Nanobody edits against a NUDIX hydrolase

The target is a NUDIX hydrolase from Actinomycetes.

Target sequence: MAKQPLPGAEYYAGLPHHVVGAGAVLRDSDGRVLLVRPAYRSDTWEIPGGALEHGEYPWQAAVREVKEELGLNLPPGRLLAIDIVPTQDDGRLPLINFLFDGGVLSPAEAAAVRPCDEELSAVAWSTRSEWTARLAPHMARRIDACMHAVETGRTVYLQYGRPLENGHQ

Starting nanobody, numbered sequentially along the chain: EVQLVESGGGLVQAGGSLRLFCAASGFIGIIIYDAWLRQAPGKRREWVALIFSGGIIRYAKSVKDRFTISRDNAKNTVSLQMNSLKPEDTAIYFCAKDTFLFLSLYISWGQGTQVTVSS

A model of the two together, with the target as the first chain:
Amino acid sequence: MAKQPLPGAEYYAGLPHHVVGAGAVLRDSDGRVLLVRPAYRSDTWEIPGGALEHGEYPWQAAVREVKEELGLNLPPGRLLAIDIVPTQDDGRLPLINFLFDGGVLSPAEAAAVRPCDEELSAVAWSTRSEWTARLAPHMARRIDACMHAVETGRTVYLQYGRPLENGHQ
Amino acid sequence: EVQLVESGGGLVQAGGSLRLFCAASGFIGIIIYDAWLRQAPGKRREWVALIFSGGIIRYAKSVKDRFTISRDNAKNTVSLQMNSLKPEDTAIYFCAKDTFLFLSLYISWGQGTQVTVSS
Repeated sequence: MAKQPLPGAEYYAGLPHHVVGAGAVLRDSDGRVLLVRPAYRSDTWEIPGGALEHGEYPWQAAVREVKEELGLNLPPGRLLAIDIVPTQDDGRLPLINFLFDGGVLSPAEAAAVRPCDEELSAVAWSTRSEWTARLAPHMARRIDACMHAVETGRTVYLQYGRPLENGHQ
Repeated sequence: EVQLVESGGGLVQAGGSLRLFCAASGFIGIIIYDAWLRQAPGKRREWVALIFSGGIIRYAKSVKDRFTISRDNAKNTVSLQMNSLKPEDTAIYFCAKDTFLFLSLYISWGQGTQVTVSS
């Protein structure tokens, strides 16, 4: 009788699961951040990005999604933030979102940005006051933290858009 | 527009079976899971069964081995086979779909279908 390995698929199915997403913080020369409006939604905005596909690293997913959504080729960029979104009472899975620096677009490039697929209906270059008004609070905190990470050069860990209270300790 | 429509509910004797169906339309984004939830009178809504886009299935303890969730991607439908029904399974059953679009999850529910199990 051939030796059977432990049932790896059953073991892995029993572990905690998260959905992993990756996106890019694209900026214009005035420090505005590019937001996208999901198709068939009028009540929310997002950063360009999406879920990882099988076998993808988060940077690969961010590059692929920005190309699909906006027709842009991301230059090399560093990780700005990881944000853990907790499970909700509705039973949705928790998320791990990777936020990369998408760089600064020239005025001509920024003016030319248009929706390139059916997932989005609009794009907008948003100031801080605008993204605070457009986004859910935890998402606005996430963008604030990403912009701070751009200034400091350090990657930040976030839980629901908040840095750890005692992160310096 | 996003729509989920449940069907197949009804009255059944304890020990009997029902099959629920959920038809979905208008969804954009990557489907993370399809689910069935239920809400009994005076109780909170609870999940019953989930099927992830990759095929992993999870059941609530109270229905394991009695209920089976399945998905037909070609028809864009999800079903719940309910066997060995008990009076405590009496509830409004809702299908739900969780989708990932950009960096967020969006969960949608249908209006529900009544299942009544008489003793």

Every structure and outcome here is a computational prediction, with no experimental confirmation.

1. I28L with Y33I is predicted to be a probable wash against the starting design, which serves as the baseline. Both positions are in the binder's CDR1. I28 lies against target Y40 and E119, and leucine keeps those contacts while adding E118 and a backbone hydrogen bond to Y40. Meanwhile, isoleucine at 33 gives up the tyrosine's hydrogen bond to the backbone of target G91, and binder L101 loses touch with target P38. The gains and losses may simply cancel. Neither edit is kept.

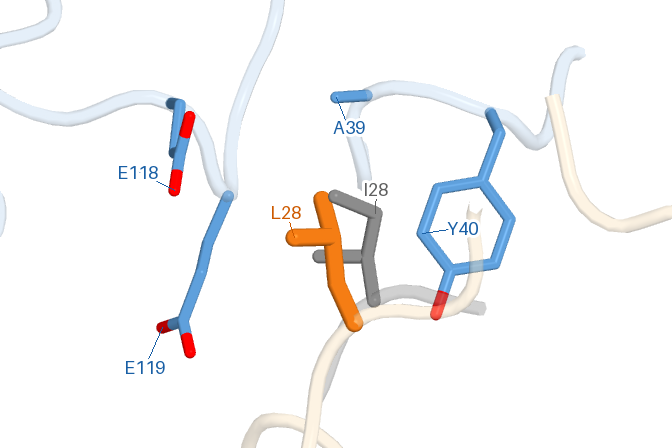
I28L is shown near target Y40, E118 and E119, with the old side chain in gray, the new one in orange and target residues in blue. These views use one predicted model apiece and draw its polar contacts as dashes; the text counts only contacts that most of the models share.

2. The G29S variant is expected to bind the target about as well as the baseline. This CDR1 glycine only grazes target E119, and serine finds no lasting partner. Nearby, binder F27 picks up target Y40 and E119 while binder I28 lets go of Y40, so the loop seems to trade contacts without net benefit. G29 stays.

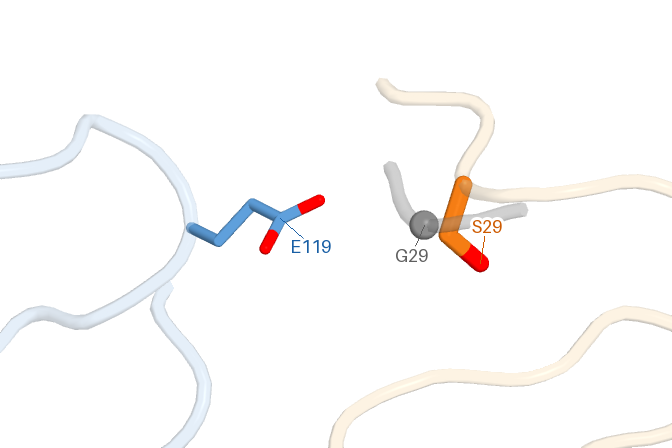
G29S is shown with target E119.

3. In terms of predicted binding, I32T with F102H is a large step backward from the baseline. I32 in CDR1 rests on target V19. F102 in CDR3 sits among target V36, P38, E46, E69, E119 and L120, with its backbone hydrogen bonded to that of target G50. The variant cannot be placed reliably on the target, so its contacts are unknown. Both edits make a hydrophobic contact more polar, which may be the problem, but their effects can't be separated. Both are dropped.

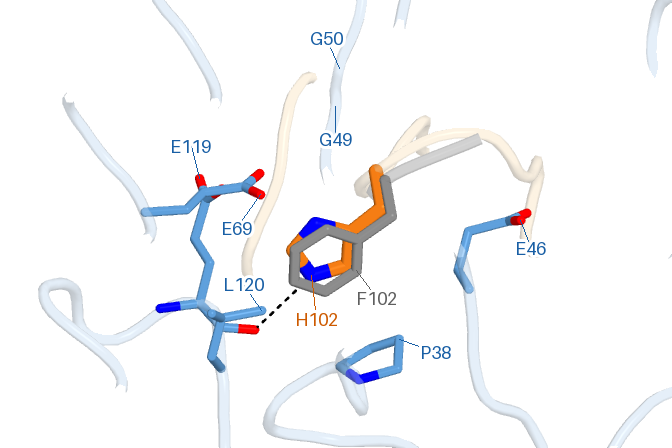
F102H is shown among target P38, E46, G50, E69, E119 and L120.

4. I32V, S104Y and L105K on the target: probable impairment, and the predicted loss is large. In the baseline, binder I32 touches target V19, S104 hydrogen bonds to target E46, and L105 lies against target R92, L93 and L95. No dependable complex emerges for the variant. Tyrosine may be too bulky for the serine's place in CDR3, and lysine would bring a positive charge next to an arginine and a leucine patch. The baseline is unchanged.

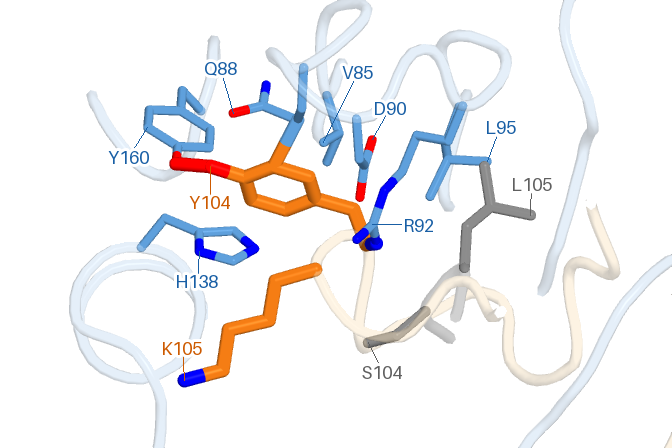
S104Y and L105K are shown with target residues including D90, R92, L95 and H138.

5. The I30T and I107L variant is predicted to bind the target more avidly than the baseline. In CDR1, I30 only brushes target A51, whereas the smaller threonine settles against it. In CDR3, residue 107 contacts target D90 as either isoleucine or leucine. A better local fit at either site could be responsible, but the contacts change little and neither edit is isolated. Both go into the new baseline.

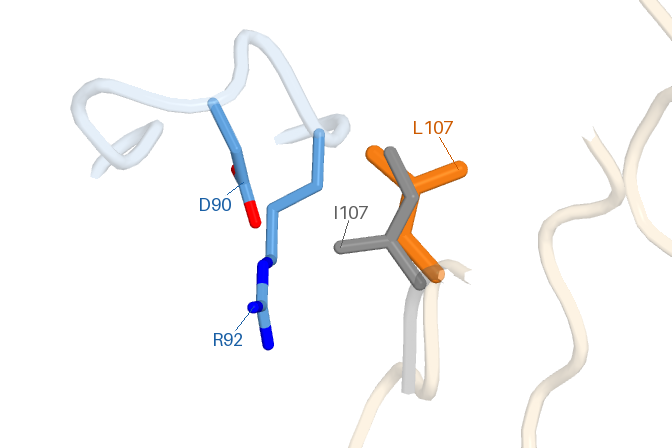
I107L is shown beside target D90 and R92.

6. In terms of modelled binding, G26L, F102E and L105F together fall far behind the baseline. G26 in CDR1 is only just in reach of target Y40, while F102 and L105 are well embedded in the interface. The variant has no trustworthy placement. Glutamate at 102 is a reasonable suspect, since it would face target E46, E69 and E119 with a like charge, though the added bulk at 26 or 105 could also matter. None is carried forward.

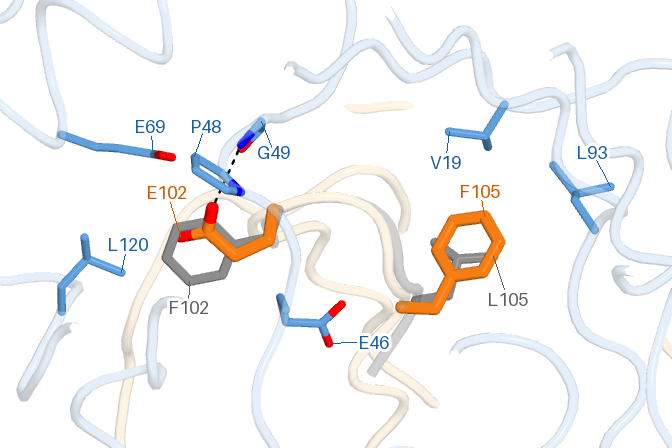
F102E and L105F are shown with target V19, E46, E69, L93 and L120.

7. I32L, D98G and L103W on the target: a severe impairment is predicted. Binder L103 normally tucks against target G21, A22, G23, I47 and N97, with a backbone hydrogen bond to N97. The variant yields no reliable structure to inspect, but a site so close to the target's main chain may lack room for tryptophan. Glycine at 98, where aspartate only skims target R92 and L93, could also loosen CDR3, and I32L reshapes the side chain facing target V19. The baseline stands.

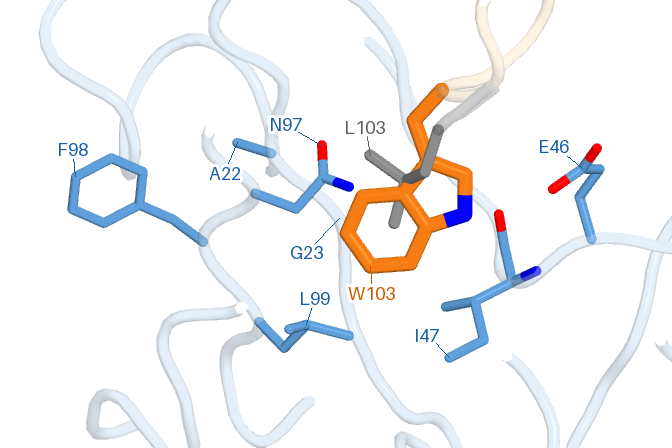
L103W is shown among target A22, G23, I47, N97 and L99.

8. The T30I and F100I variant is expected to bind about as well as the baseline. Restoring I30 weakens its contact with target A51. In CDR3, F100 spans target V19, G21, G50, A51 and L95, while isoleucine retains only A51. Binder F102 also loses its backbone bond to target G50, and binder V2 leaves target Y40. In exchange, binder D98 engages target R92 and L93, and L103 reaches target G49. The ring at 100 therefore looks dispensable, at least in this combination. Neither edit is kept.

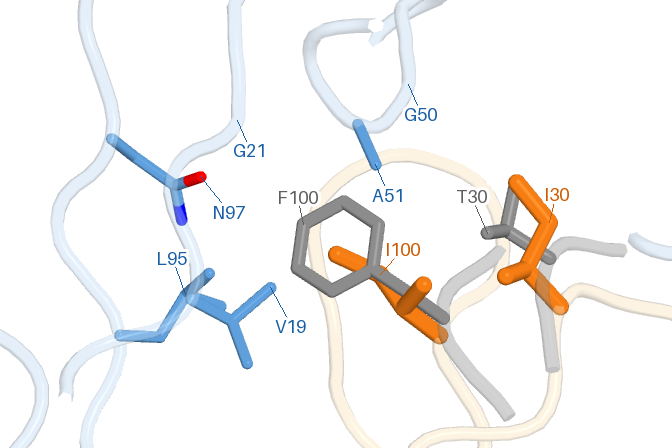
F100I and T30I are shown with target V19, G21, G50, A51 and L95.

9. For predicted binding, F27Y, F100P and L105Y amount to a major step backward from the baseline. F27 in CDR1 has no stable target contact to lose, which points tentatively to the CDR3 edits. Proline at 100 removes a backbone NH and restricts the loop's shape, while tyrosine at 105 puts a large, polar-tipped ring where leucine meets target L93. With no credible model of the complex, these remain guesses. All three are discarded.

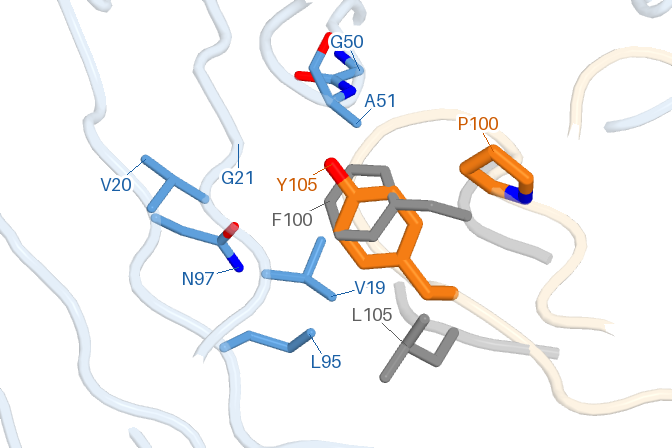
L105Y and F100P are shown near target V19, G21, G50, A51 and L95.

10. Y33R, D98E and F102L on the target: probable improvement in predicted binding. In the current baseline, binder Y33 leans on target L93. Arginine keeps that contact and adds a hydrogen bond to the backbone of target G91. Glutamate at 98, one methylene longer than aspartate, turns a glancing approach into packing against target R92 and L93, plus a hydrogen bond to the L93 backbone. Leucine at 102 retains target V36, P38, E46, L120 and the G50 backbone bond, but gives up E69 and E119. Elsewhere, binder L103 gains target G49, while binder V2 loses target Y40, L105 its packing on target R92, and Y106 its hydrogen bond to target E46. A firmer hold on the target's G91 to L93 loop plausibly outweighs the losses, though no single edit can be credited. All three join the baseline.

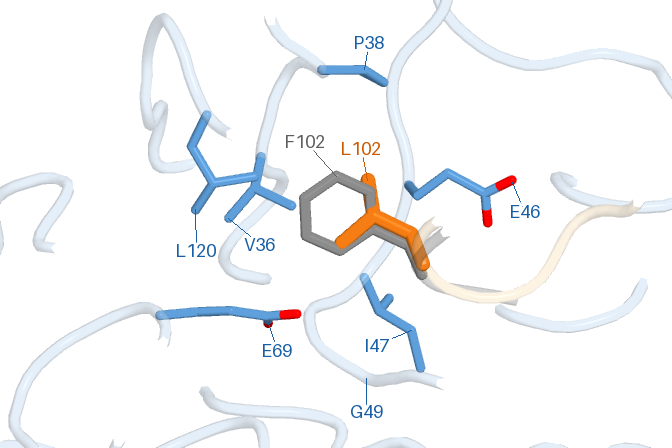
F102L is shown among target V36, P38, E46, E69 and L120.

11. The R33K and L105V variant is predicted to bind far less avidly than the baseline. Lysine keeps the charge at 33 but loses both the hydrogen bond to target G91 and the packing on L93. Valine at 105 preserves the backbone bond to target R92, but its shorter side chain touches target R92 and L95 in place of V19 and L93. Both edits abandon target L93, suggesting that reach and shape matter enough here for conservative swaps to be costly. R33 and L105 stay.

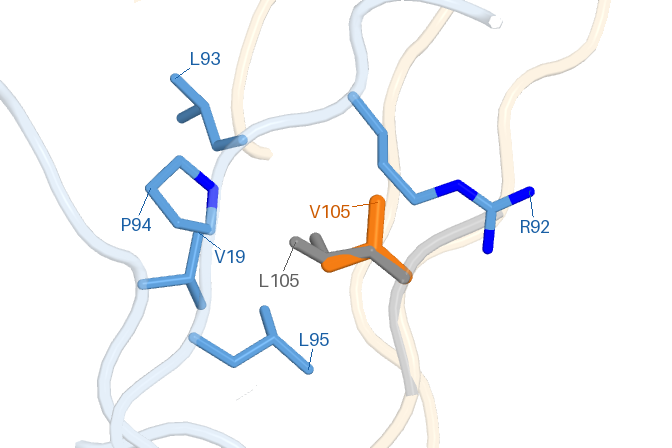
L105V is shown with target V19, R92, L93 and L95.

12. In terms of computed binding, I28T is neither a gain nor a loss relative to the baseline. Threonine rests against target Y40, as isoleucine does. Both are beta-branched, and this CDR1 contact apparently tolerates the smaller, more polar one. The baseline keeps I28.

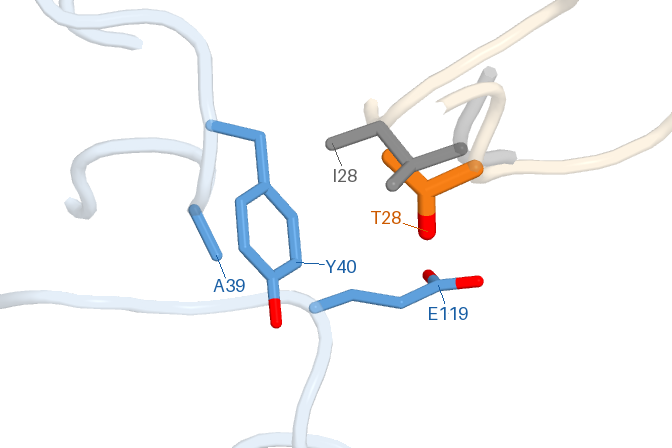
I28T is shown beside target A39, Y40 and E119.

13. L103Y with Y106Q on the target: probable impairment, predicted to be large. Binder L103 is enclosed by target G21, A22, G23, I47, G49 and N97, and binder Y106 lies against target R41. The variant's binding geometry is too uncertain to read. Tyrosine may overfill the site at 103, as proposed for tryptophan, while glutamine removes an aromatic face from beside the arginine. Neither is adopted.

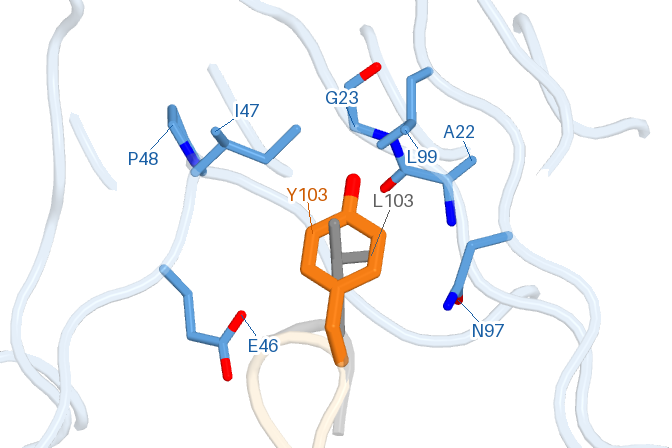
L103Y is shown among target A22, G23, I47, N97 and L99.

14. The R58V, L103Y and L105M variant is expected to bind much less avidly than the baseline. R58 in CDR2 makes only marginal contact with target A13, and methionine keeps the hydrophobic character of L105, which faces target V19 and L93. Again there is no reliable complex. Sharing L103Y with the previous variant strengthens the suspicion of crowding at 103, without clearing the other edits. The baseline carries on.

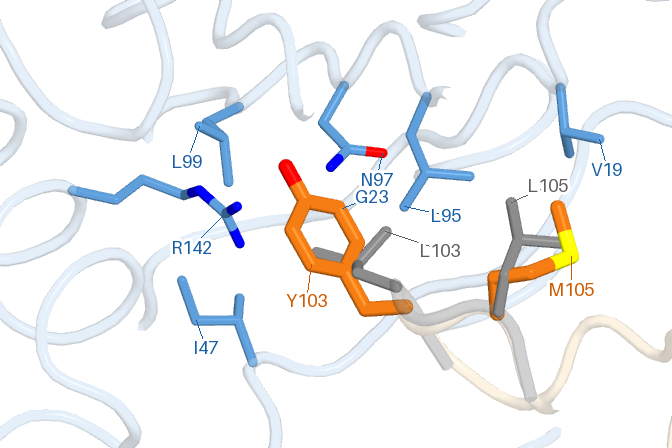
L103Y and L105M are shown with target V19, G23, I47, L95 and N97.

15. In terms of predicted binding, L103Y, L105F and L107Y are a long step back from the baseline. These CDR3 leucines contact, respectively, the target's G21 to G23 strand, its V19 and L93, and its D90. With all of them aromatic, the binder finds no convincing position on the target. Too much bulk along a closely fitted loop is a plausible reading. The leucines are retained.

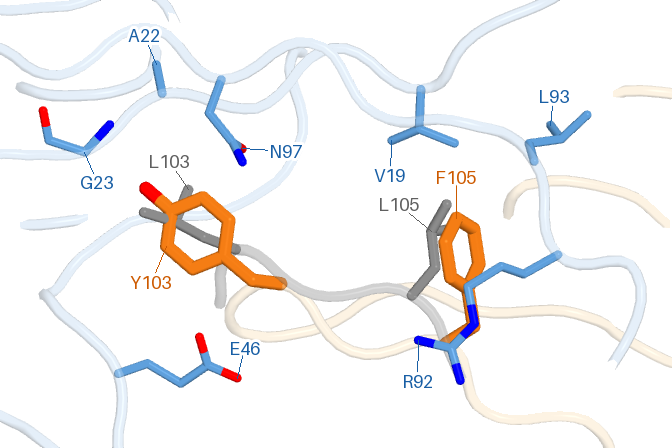
L103Y and L105F are shown with target V19, A22, G23, R92, L93 and N97.

16. F100M on the target: probable improvement in modelled binding. Methionine keeps target A51 and L95 but drops the ring's contacts with V19, G21 and G50, and binder L102 loses its backbone bond to target G50. The gains appear in CDR2, where F52 meets target H17 and R58 settles against target A13 and G14. The edit comes alone and so earns the credit, but its local contacts don't explain the result. A flexible side chain may let the whole nanobody seat a little differently. F100M is kept.

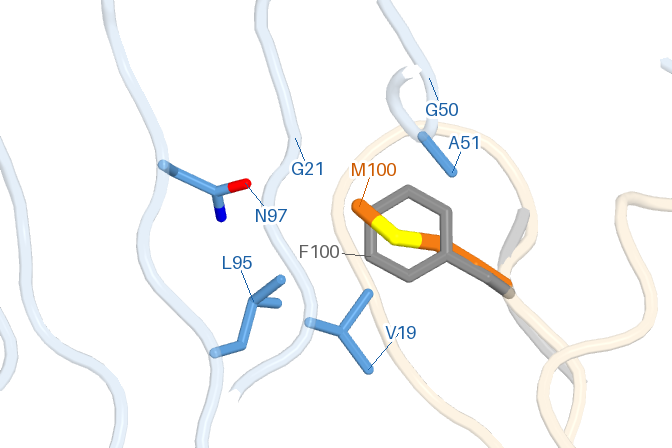
F100M is shown with target V19, G21, G50, A51 and L95.

The best design overall is variant 16, which carries I30T, Y33R, D98E, F100M, F102L and I107L. It is predicted to bind far better than the start, and its interface is modelled with confidence.

Final sequence: EVQLVESGGGLVQAGGSLRLFCAASGFIGTIIRDAWLRQAPGKRREWVALIFSGGIIRYAKSVKDRFTISRDNAKNTVSLQMNSLKPEDTAIYFCAKETMLLLSLYLSWGQGTQVTVSS

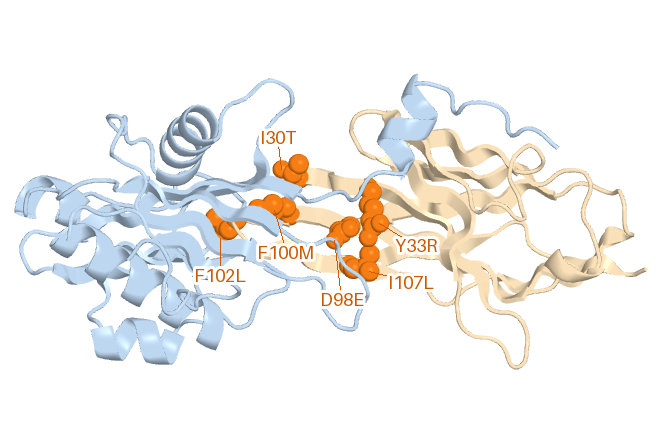
The whole final complex is shown with the target in pale blue, the binder in pale orange and the side chains that differ from the start as orange spheres.

For this target, the predictions favor a CDR3 core of medium-sized, nonaromatic hydrophobic side chains. Binder M100 covers target A51 and L95, L101 meets target P38 and E119, and L102 sits by target V36, P38 and L120. Binder L103 fits against the target's G21 to G23 strand, and L105 bridges target V19, L93 and L95. Between them, the small, polar S104 hydrogen bonds to target E46.

Around that core, they favor long polar side chains that reach the backbone of the target's G91 to L93 loop, as binder R33 and E98 do, with L107 and W109 resting on target D90. Binder T30 and I32 touch target A51 and V19, while CDR2 and a salt bridge from binder K64 to target E10 extend the interface. Positions 28 and 29 seem indifferent to the edits tried.

The predictions argue against aromatic bulk at 103 to 105, histidine or glutamate at 102, proline at 100, lysine at 105, and the pairing of R33K with L105V. All of those appear only in variants with several edits, so they are warnings about combinations, and the cost of each edit alone is unknown.